# Exploring a minibinder interface with glucose PTS transporter subunit EIIB

The target is the bacterial glucose PTS transporter subunit EIIB.

Target sequence: MGNTNNKYKKISQEIVNVIGEDNIDSATHCATRLRLSVTDRKKIDDEKIEEIDEVKGVFYTGGQYQIILGTGIVNNVYDEMSKMYDFENVTKEKMKENKQGRFQKALDC

Starting binder sequence: SGEEEEAARRAFAAGVEEVKAVYRRAREAGSVAAQKQELFTLTLNLLSESPPKGVKEIFRALRKFQAAPEEKAMSVLDRIVRLLDEAQ

The predicted pose of the binder on its target:
């Protein structure tokens, strides 16, 4: 097992590998959940996501694919994901959020 | 610490009682329809904030509840409440 940064980077990579980078339109998170806007929810293998380290569960609700990671862990995974991936469908929110791509401010759960 | 663990147990138990209060209203009505979204949201938030041991089984039951047709929703909900009790 690598150090803490390697752990969260690996979790982020595994999530994106299962979902497909082209299948993710945008990402945000709340206190406990990673929340992904995805193009095709039916392409996602829920069981493969559930088996990723630190994943407590998955849900599709509110138009989002939600991965429950828990407090603290979700922040680290989101930060690594935002460093590694550039989801090109940026809208007017990029201007509001100092031009950060499809990654948005944390939401309250 | 023992104090932090006890506070966590009390917080989870309080969340379970909140879910059960809404569950009792559904049981009294004989249908989940009016309470389904509230039960889903409360349970999802509880499990997300305080995931107990065995939480994956409870999330799977919750997904079944979300997808359940009206005639099966109550029995799935009964199972979820039992799993929440067992998780305390």
């Amino acid at each position: 097992m690598g150090n803490t940064n390697n752990k969260y980077k690996k979790i982020s990579q595994e999530i994106v590998n299962v979902i497909g980078e082209d299948n993710i339109d945008s990402a945000t998170h709340c206190a406990t959940r990673l929340r992904l806007s995805v193009t095709d929810r039916k392409k996602i293998d829920d069981e493969k996501i559930e088996e990723i380290d630190e994943v407590k569960g998955v849900f599709y609700t509110g138009g989002q694919y939600q991965i429950i990671l828990g407090t603290g862990i979700v922040n680290n995974v989101y930060d690594e994901m935002s460093k590694m991936y550039d989801f090109e469908n940026v809208t007017k929110e990029k201007m509001k959020e100092n031009k950060q791509g499809r990654f948005q401010k944390a939401l309250d759960c | 610490s023992g104090e932090e663990e006890e506070a966590a147990r009390r917080a989870f138990a309080a969340g379970v009682e909140e879910v059960k209060a809404v569950y009792r209203r559904a049981r009294e009505a004989g249908s989940v329809a009016a309470q389904k979204q509230e039960l889903f949201t409360l349970t999802l938030n509880l499990l997300s904030e305080s995931p107990p041991k065995g939480v994956k089984e409870i999330f799977r039951a919750l997904r079944k509840f979300q997808a359940a047709p009206e005639e099966k929703a109550m029995s799935v909900l009964d199972r979820i409440v039992r799993l929440l009790d067992e998780a305390q």

However plausible they seem, the structures and binding effects described here are computed predictions, not measurements.

## 1. A34G

What happens when A34G removes a methyl group from the binder's second helix? Predicted binding stays about the same, and the starting design remains the running best. Neither alanine nor glycine makes lasting contact with the target here.

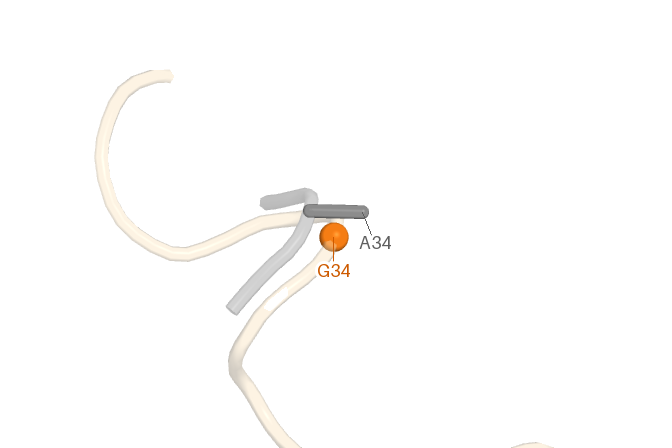
A34G has no target residue near enough to draw; close-ups show the old side chain in gray, the new in orange and target residues in blue. Here and below, any dashes link polar atoms that lie close in one sampled model; the discussion ignores those that don't recur across predictions.

## 2. S48A

How does S48A, which takes a hydroxyl from helix 2, fare? The modelled interaction is essentially unchanged, and the change is not kept. Binder Ser48 hydrogen-bonds to target Arg33 and rests against target Ile68. Alanine retains only the Ile68 contact, suggesting that this hydrogen bond is dispensable.

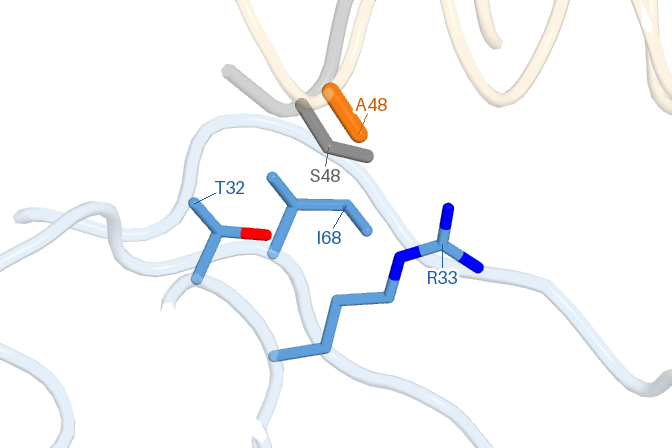
S48A is shown with target Thr32, Arg33 and Ile68.

## 3. L44E

What if L44E puts a negative charge in helix 2? By the model, this variant is far less likely to bind. Binder Leu44 lies against target Arg33 and Phe59, whereas glutamate leaves the complex without a reliable arrangement. Pairing with the arginine might seem attractive, but shielding a carboxylate from water beside a phenyl ring is probably too costly.

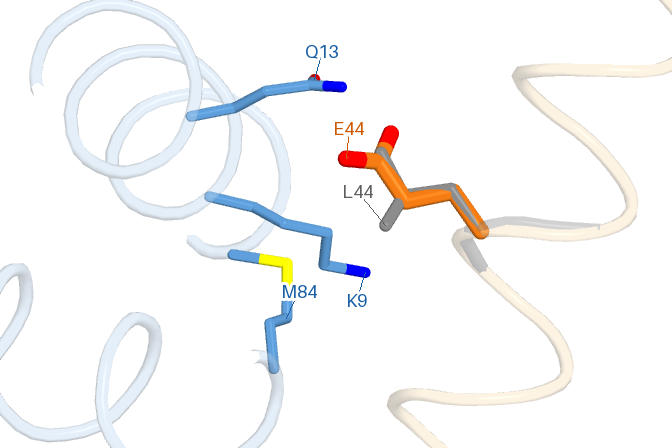
L44E is shown with the old binder laid onto the new pose, alongside target Lys9, Gln13 and Met84.

## 4. V55N

What comes of V55N, which introduces an amide into helix 3? The variant is predicted to bind more weakly. Binder Val55 only grazes target Lys56, while asparagine hydrogen-bonds to that residue's backbone. The contacts do not explain the decline, and an added hydrogen bond evidently guarantees no gain.

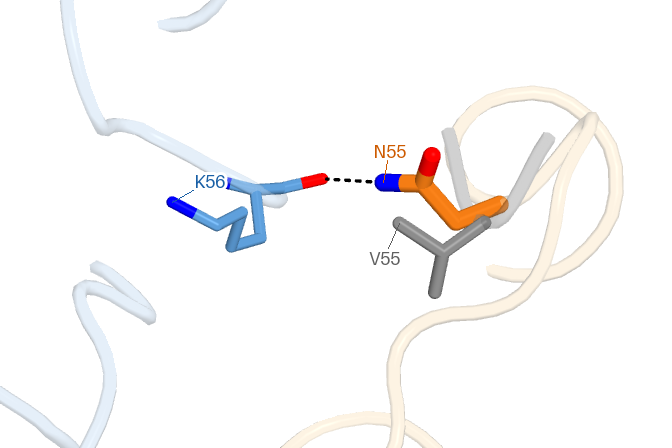
V55N appears beside target Lys56.

## 5. L44Q

How does helix 2 respond to L44Q, a polar but uncharged replacement? The modelled interaction gets much weaker. Leucine's contacts with target Arg33 and Phe59 give way to an uncertain placement of the binder. Since glutamine fares like glutamate, the likely problem is lost hydrophobic packing rather than negative charge alone.

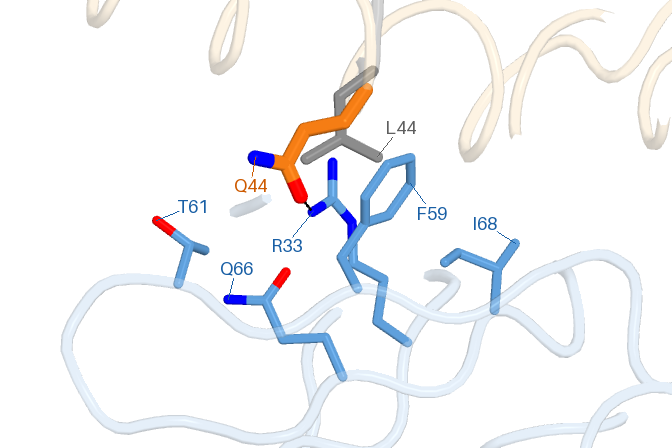
L44Q is drawn with target Arg33, Phe59, Thr61, Gln66 and Ile68.

## 6. R63Y

What does an aromatic ring do in helix 3, introduced by R63Y? Binding becomes far less likely, by the model. Binder Arg63 forms a salt bridge with target Glu50 and lies along target Val58 and Phe59. With tyrosine, no dependable binding geometry emerges. A rigid, neutral ring probably cannot replace a flexible chain with a charged tip.

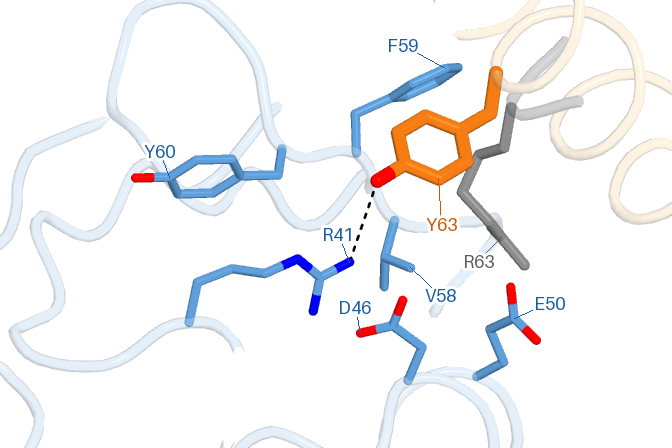
R63Y is shown among target Arg41, Asp46, Glu50, Val58, Phe59 and Tyr60.

## 7. R63E

What if R63E reverses the charge at that position? The variant is predicted to bind more weakly. Glutamate still touches target Phe59 but loses the Val58 contact and the salt bridge to Glu50, which it may repel. Binder Gln66 also switches its hydrogen bond from the target's Tyr60 backbone to Thr61. The setback is smaller than with tyrosine, perhaps because a flexible chain still fits.

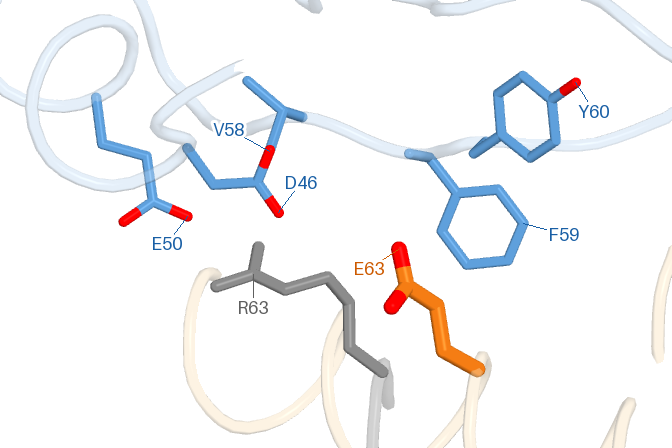
R63E appears with target Asp46, Glu50, Val58, Phe59 and Tyr60.

## 8. S48T

What follows when S48T adds a methyl group in helix 2? The modelled interaction gets weaker. Threonine touches target Thr32 and Ile68 but lacks serine's hydrogen bond to target Arg33. Alanine loses that bond without penalty, so the likelier cause is threonine's branched shape, which takes more room and suits helices less well.

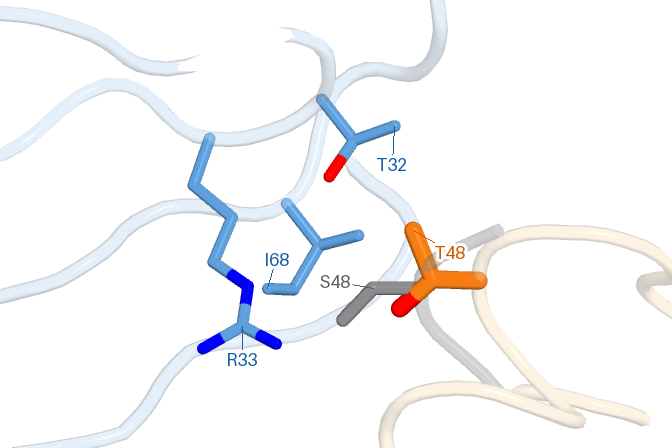
S48T is drawn beside target Thr32, Arg33 and Ile68.

## 9. N45I

How does N45I, swapping an amide for a hydrocarbon in helix 2, turn out? The binder is less likely to bind, by the model. Its Asn45 hydrogen-bonds to target Arg33, whereas isoleucine merely brushes target Ala106. Binder Phe40 and Leu62 also lose contact with target Phe59, so the cost may reflect both the missing bond and disturbed packing.

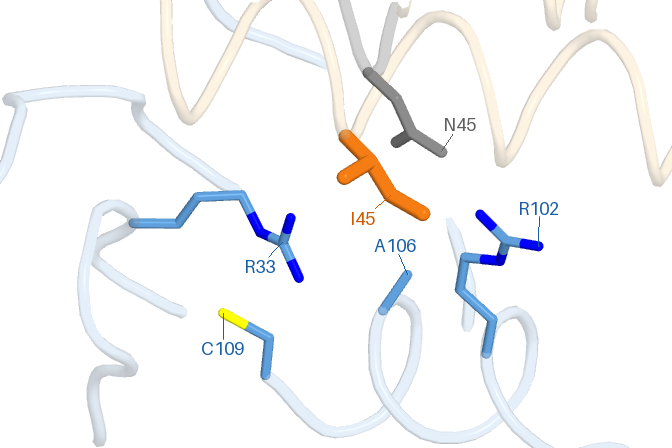
N45I is shown with target Arg33, Arg102, Ala106 and Cys109.

## 10. P51D

What happens when P51D places an acid in the loop between helices 2 and 3? The variant is predicted to bind much more tightly and becomes the running best. Binder Pro51 has no persistent target contact, but aspartate forms a salt bridge with target Lys56. This charge pairing is a plausible source of the gain, though removing proline may also let the loop settle differently.

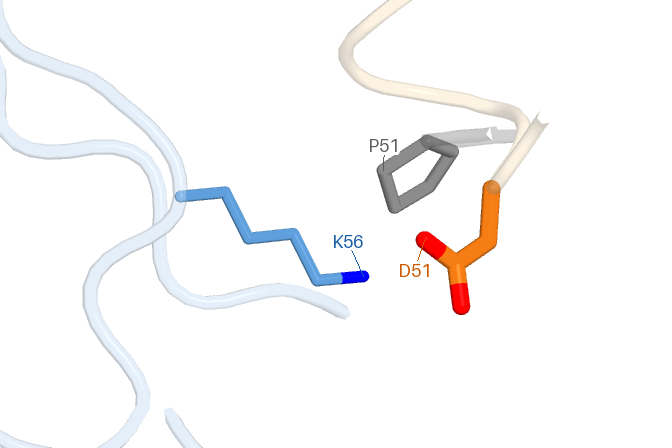
P51D appears next to target Lys56.

## 11. V55P

With P51D in place, what does V55P do in helix 3? The modelled interaction gets far weaker. Binder Val55 has no lasting target contact in this background, and proline only skims target Lys56. Although binder Ser50 gains a backbone hydrogen bond to that lysine, proline lacks a backbone amide hydrogen and may distort a helix that carries much of the interface.

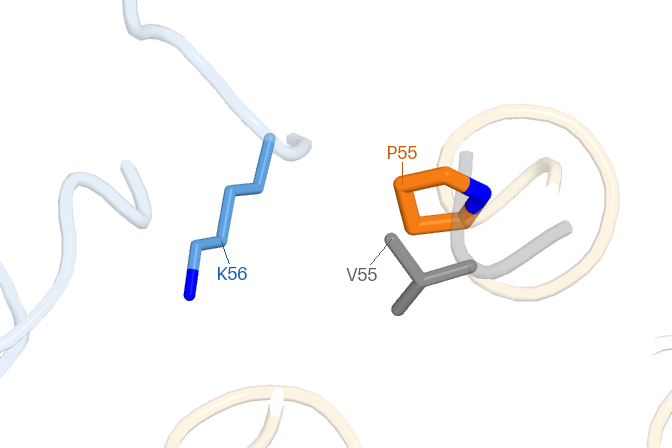
V55P is drawn with target Lys56.

## 12. E18R

What is the effect of E18R, a charge reversal in helix 1? By the model, the variant is about as likely to bind as the running best, which stays in place. Neither side chain engages the target steadily, so the charge here seems to matter little.

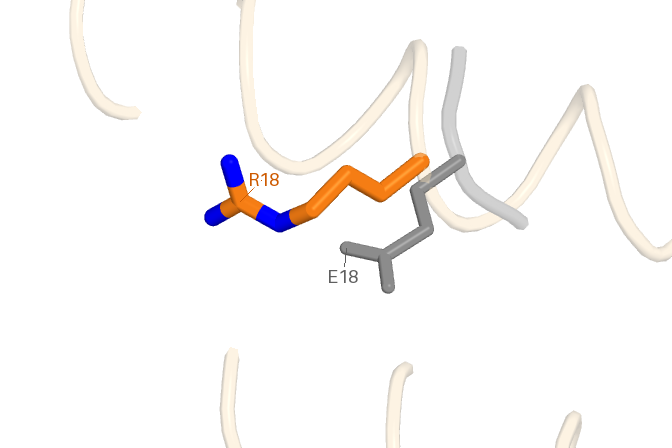
E18R is shown with no target residue close enough to draw.

## 13. L44K

How does a positive charge fare in helix 2, with L44K? The variant is predicted to bind much more weakly. Leucine fits against target Arg33 and Phe59, but lysine yields no trustworthy pose. Repulsion from the arginine may contribute, yet acidic, neutral and basic replacements all suffer, pointing to a need for a nonpolar side chain.

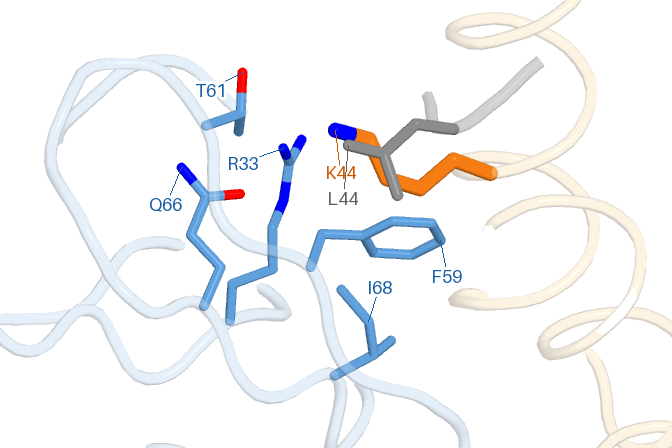
L44K appears among target Arg33, Phe59, Thr61, Gln66 and Ile68.

## 14. Q66L

What if Q66L makes a helix 3 position hydrophobic? The model makes binding far less likely. Binder Gln66 hydrogen-bonds to the backbone of target Tyr60, in a strand, while leucine cannot make that bond and finds no stable contact. The salt bridge from binder Asp51 to target Lys56 also disappears, although binder Ser50 gains a backbone hydrogen bond to that lysine. Glutamine may therefore help position the whole binder.

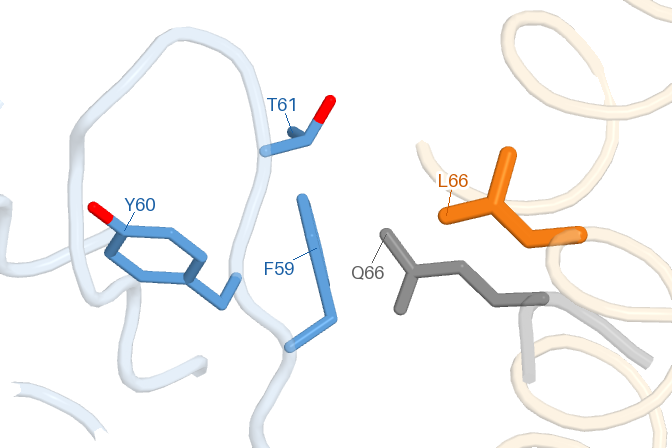
Q66L is shown with target Phe59, Tyr60 and Thr61.

## 15. F40I

What comes of F40I, which trades a ring for a smaller branched chain in helix 2? The modelled interaction gets stronger, and F40I joins P51D in the running best. Binder Phe40 touches target Phe59 and Thr61, while isoleucine keeps only the Phe59 contact.

Elsewhere, binder Ser48 meets target Ile68, binder Ser50 makes a backbone hydrogen bond to target Lys56, and binder Arg63 hydrogen-bonds to the backbone of target Val58. Binder Asp51 loses its salt bridge, and the Phe59 residues of the two chains part. The smaller side chain may allow a better overall fit, but no single contact accounts for the gain.

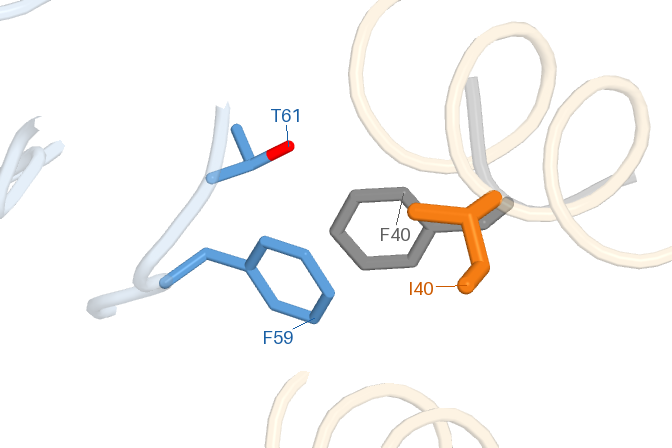
F40I is drawn beside target Phe59 and Thr61.

## 16. V55N

How does V55N in helix 3 behave alongside F40I and P51D? Predicted binding hardly moves, so valine stays. Asparagine sits against target Lys56, which valine only grazes. Binder Asp51 gains contact with that lysine and binder Lys56 with target Glu50, while binder Ser50 loses its backbone hydrogen bond. These shifts may cancel, and the contrast with variant 4 suggests that a change's effect depends on its background.

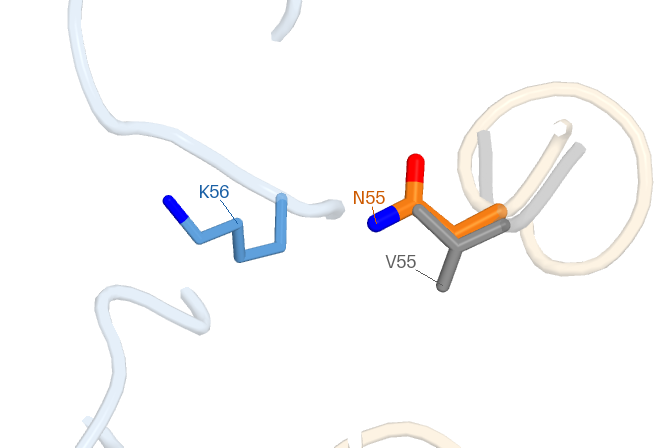
V55N is shown next to target Lys56.

## 17. F59S

What happens when F59S puts a small polar residue in helix 3? The variant is predicted to bind more weakly. Binder Phe59 covers target Lys56, Gly57 and Ile68, whereas serine hydrogen-bonds to the backbone of target Val58. Binder Ser48, Ser50 and Arg63 also lose contacts, while binder Asp51 and Val55 settle against target Lys56. The new interactions apparently cannot replace the ring's broad surface.

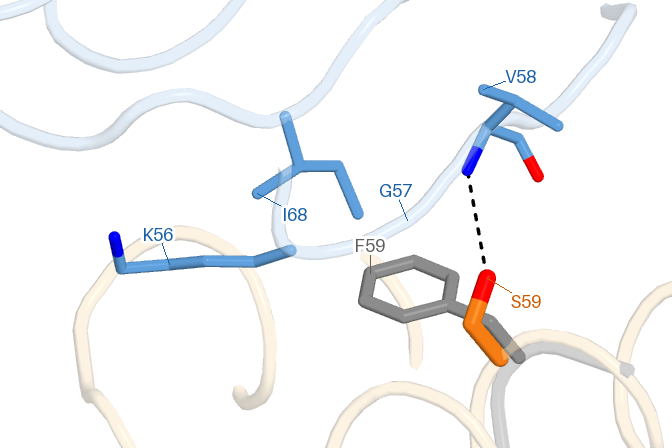
F59S appears with target Lys56, Gly57, Val58 and Ile68.

## The final design and what the target wants

The overall best is F40I/P51D, predicted to bind much more tightly than the starting design, with a confidently modelled interface.

Final binder sequence: SGEEEEAARRAFAAGVEEVKAVYRRAREAGSVAAQKQELITLTLNLLSESDPKGVKEIFRALRKFQAAPEEKAMSVLDRIVRLLDEAQ

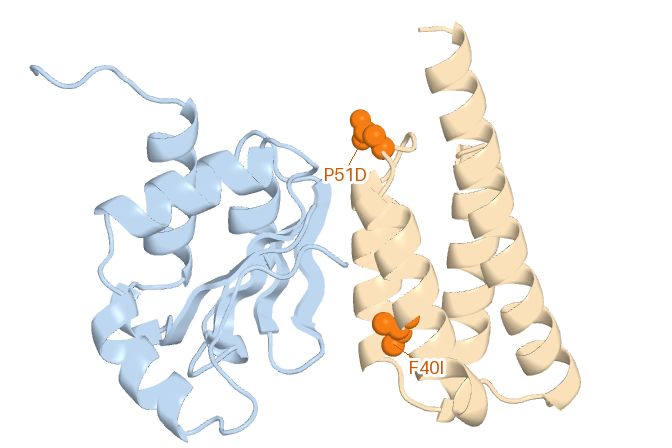
The final complex shows the target in pale blue and the binder in pale orange, with the F40I/P51D side chains as orange spheres.

The predictions favor hydrophobic cover over the target's strands, especially around its Phe59 and Ile68. On the binder, that means leucine at 44, phenylalanine at 59, and isoleucine over phenylalanine at 40. Binder Leu62 also joins this patch, though it is untested.

Around the patch, they favor well-matched polar groups: binder Arg63 for target Asp46 and Glu50, binder Gln66 for the target's Tyr60 backbone, and binder Asn45 for target Arg33. Binder position 48 does best small, as serine or alanine. Aspartate is preferred to proline at binder position 51, near target Lys56, although their salt bridge is absent from the final model.

The changes to avoid in the binder, by the model, are polar or charged residues at 44, serine at 59, tyrosine or glutamate at 63, threonine at 48, proline at 55, and hydrocarbons in place of the amides at 45 and 66.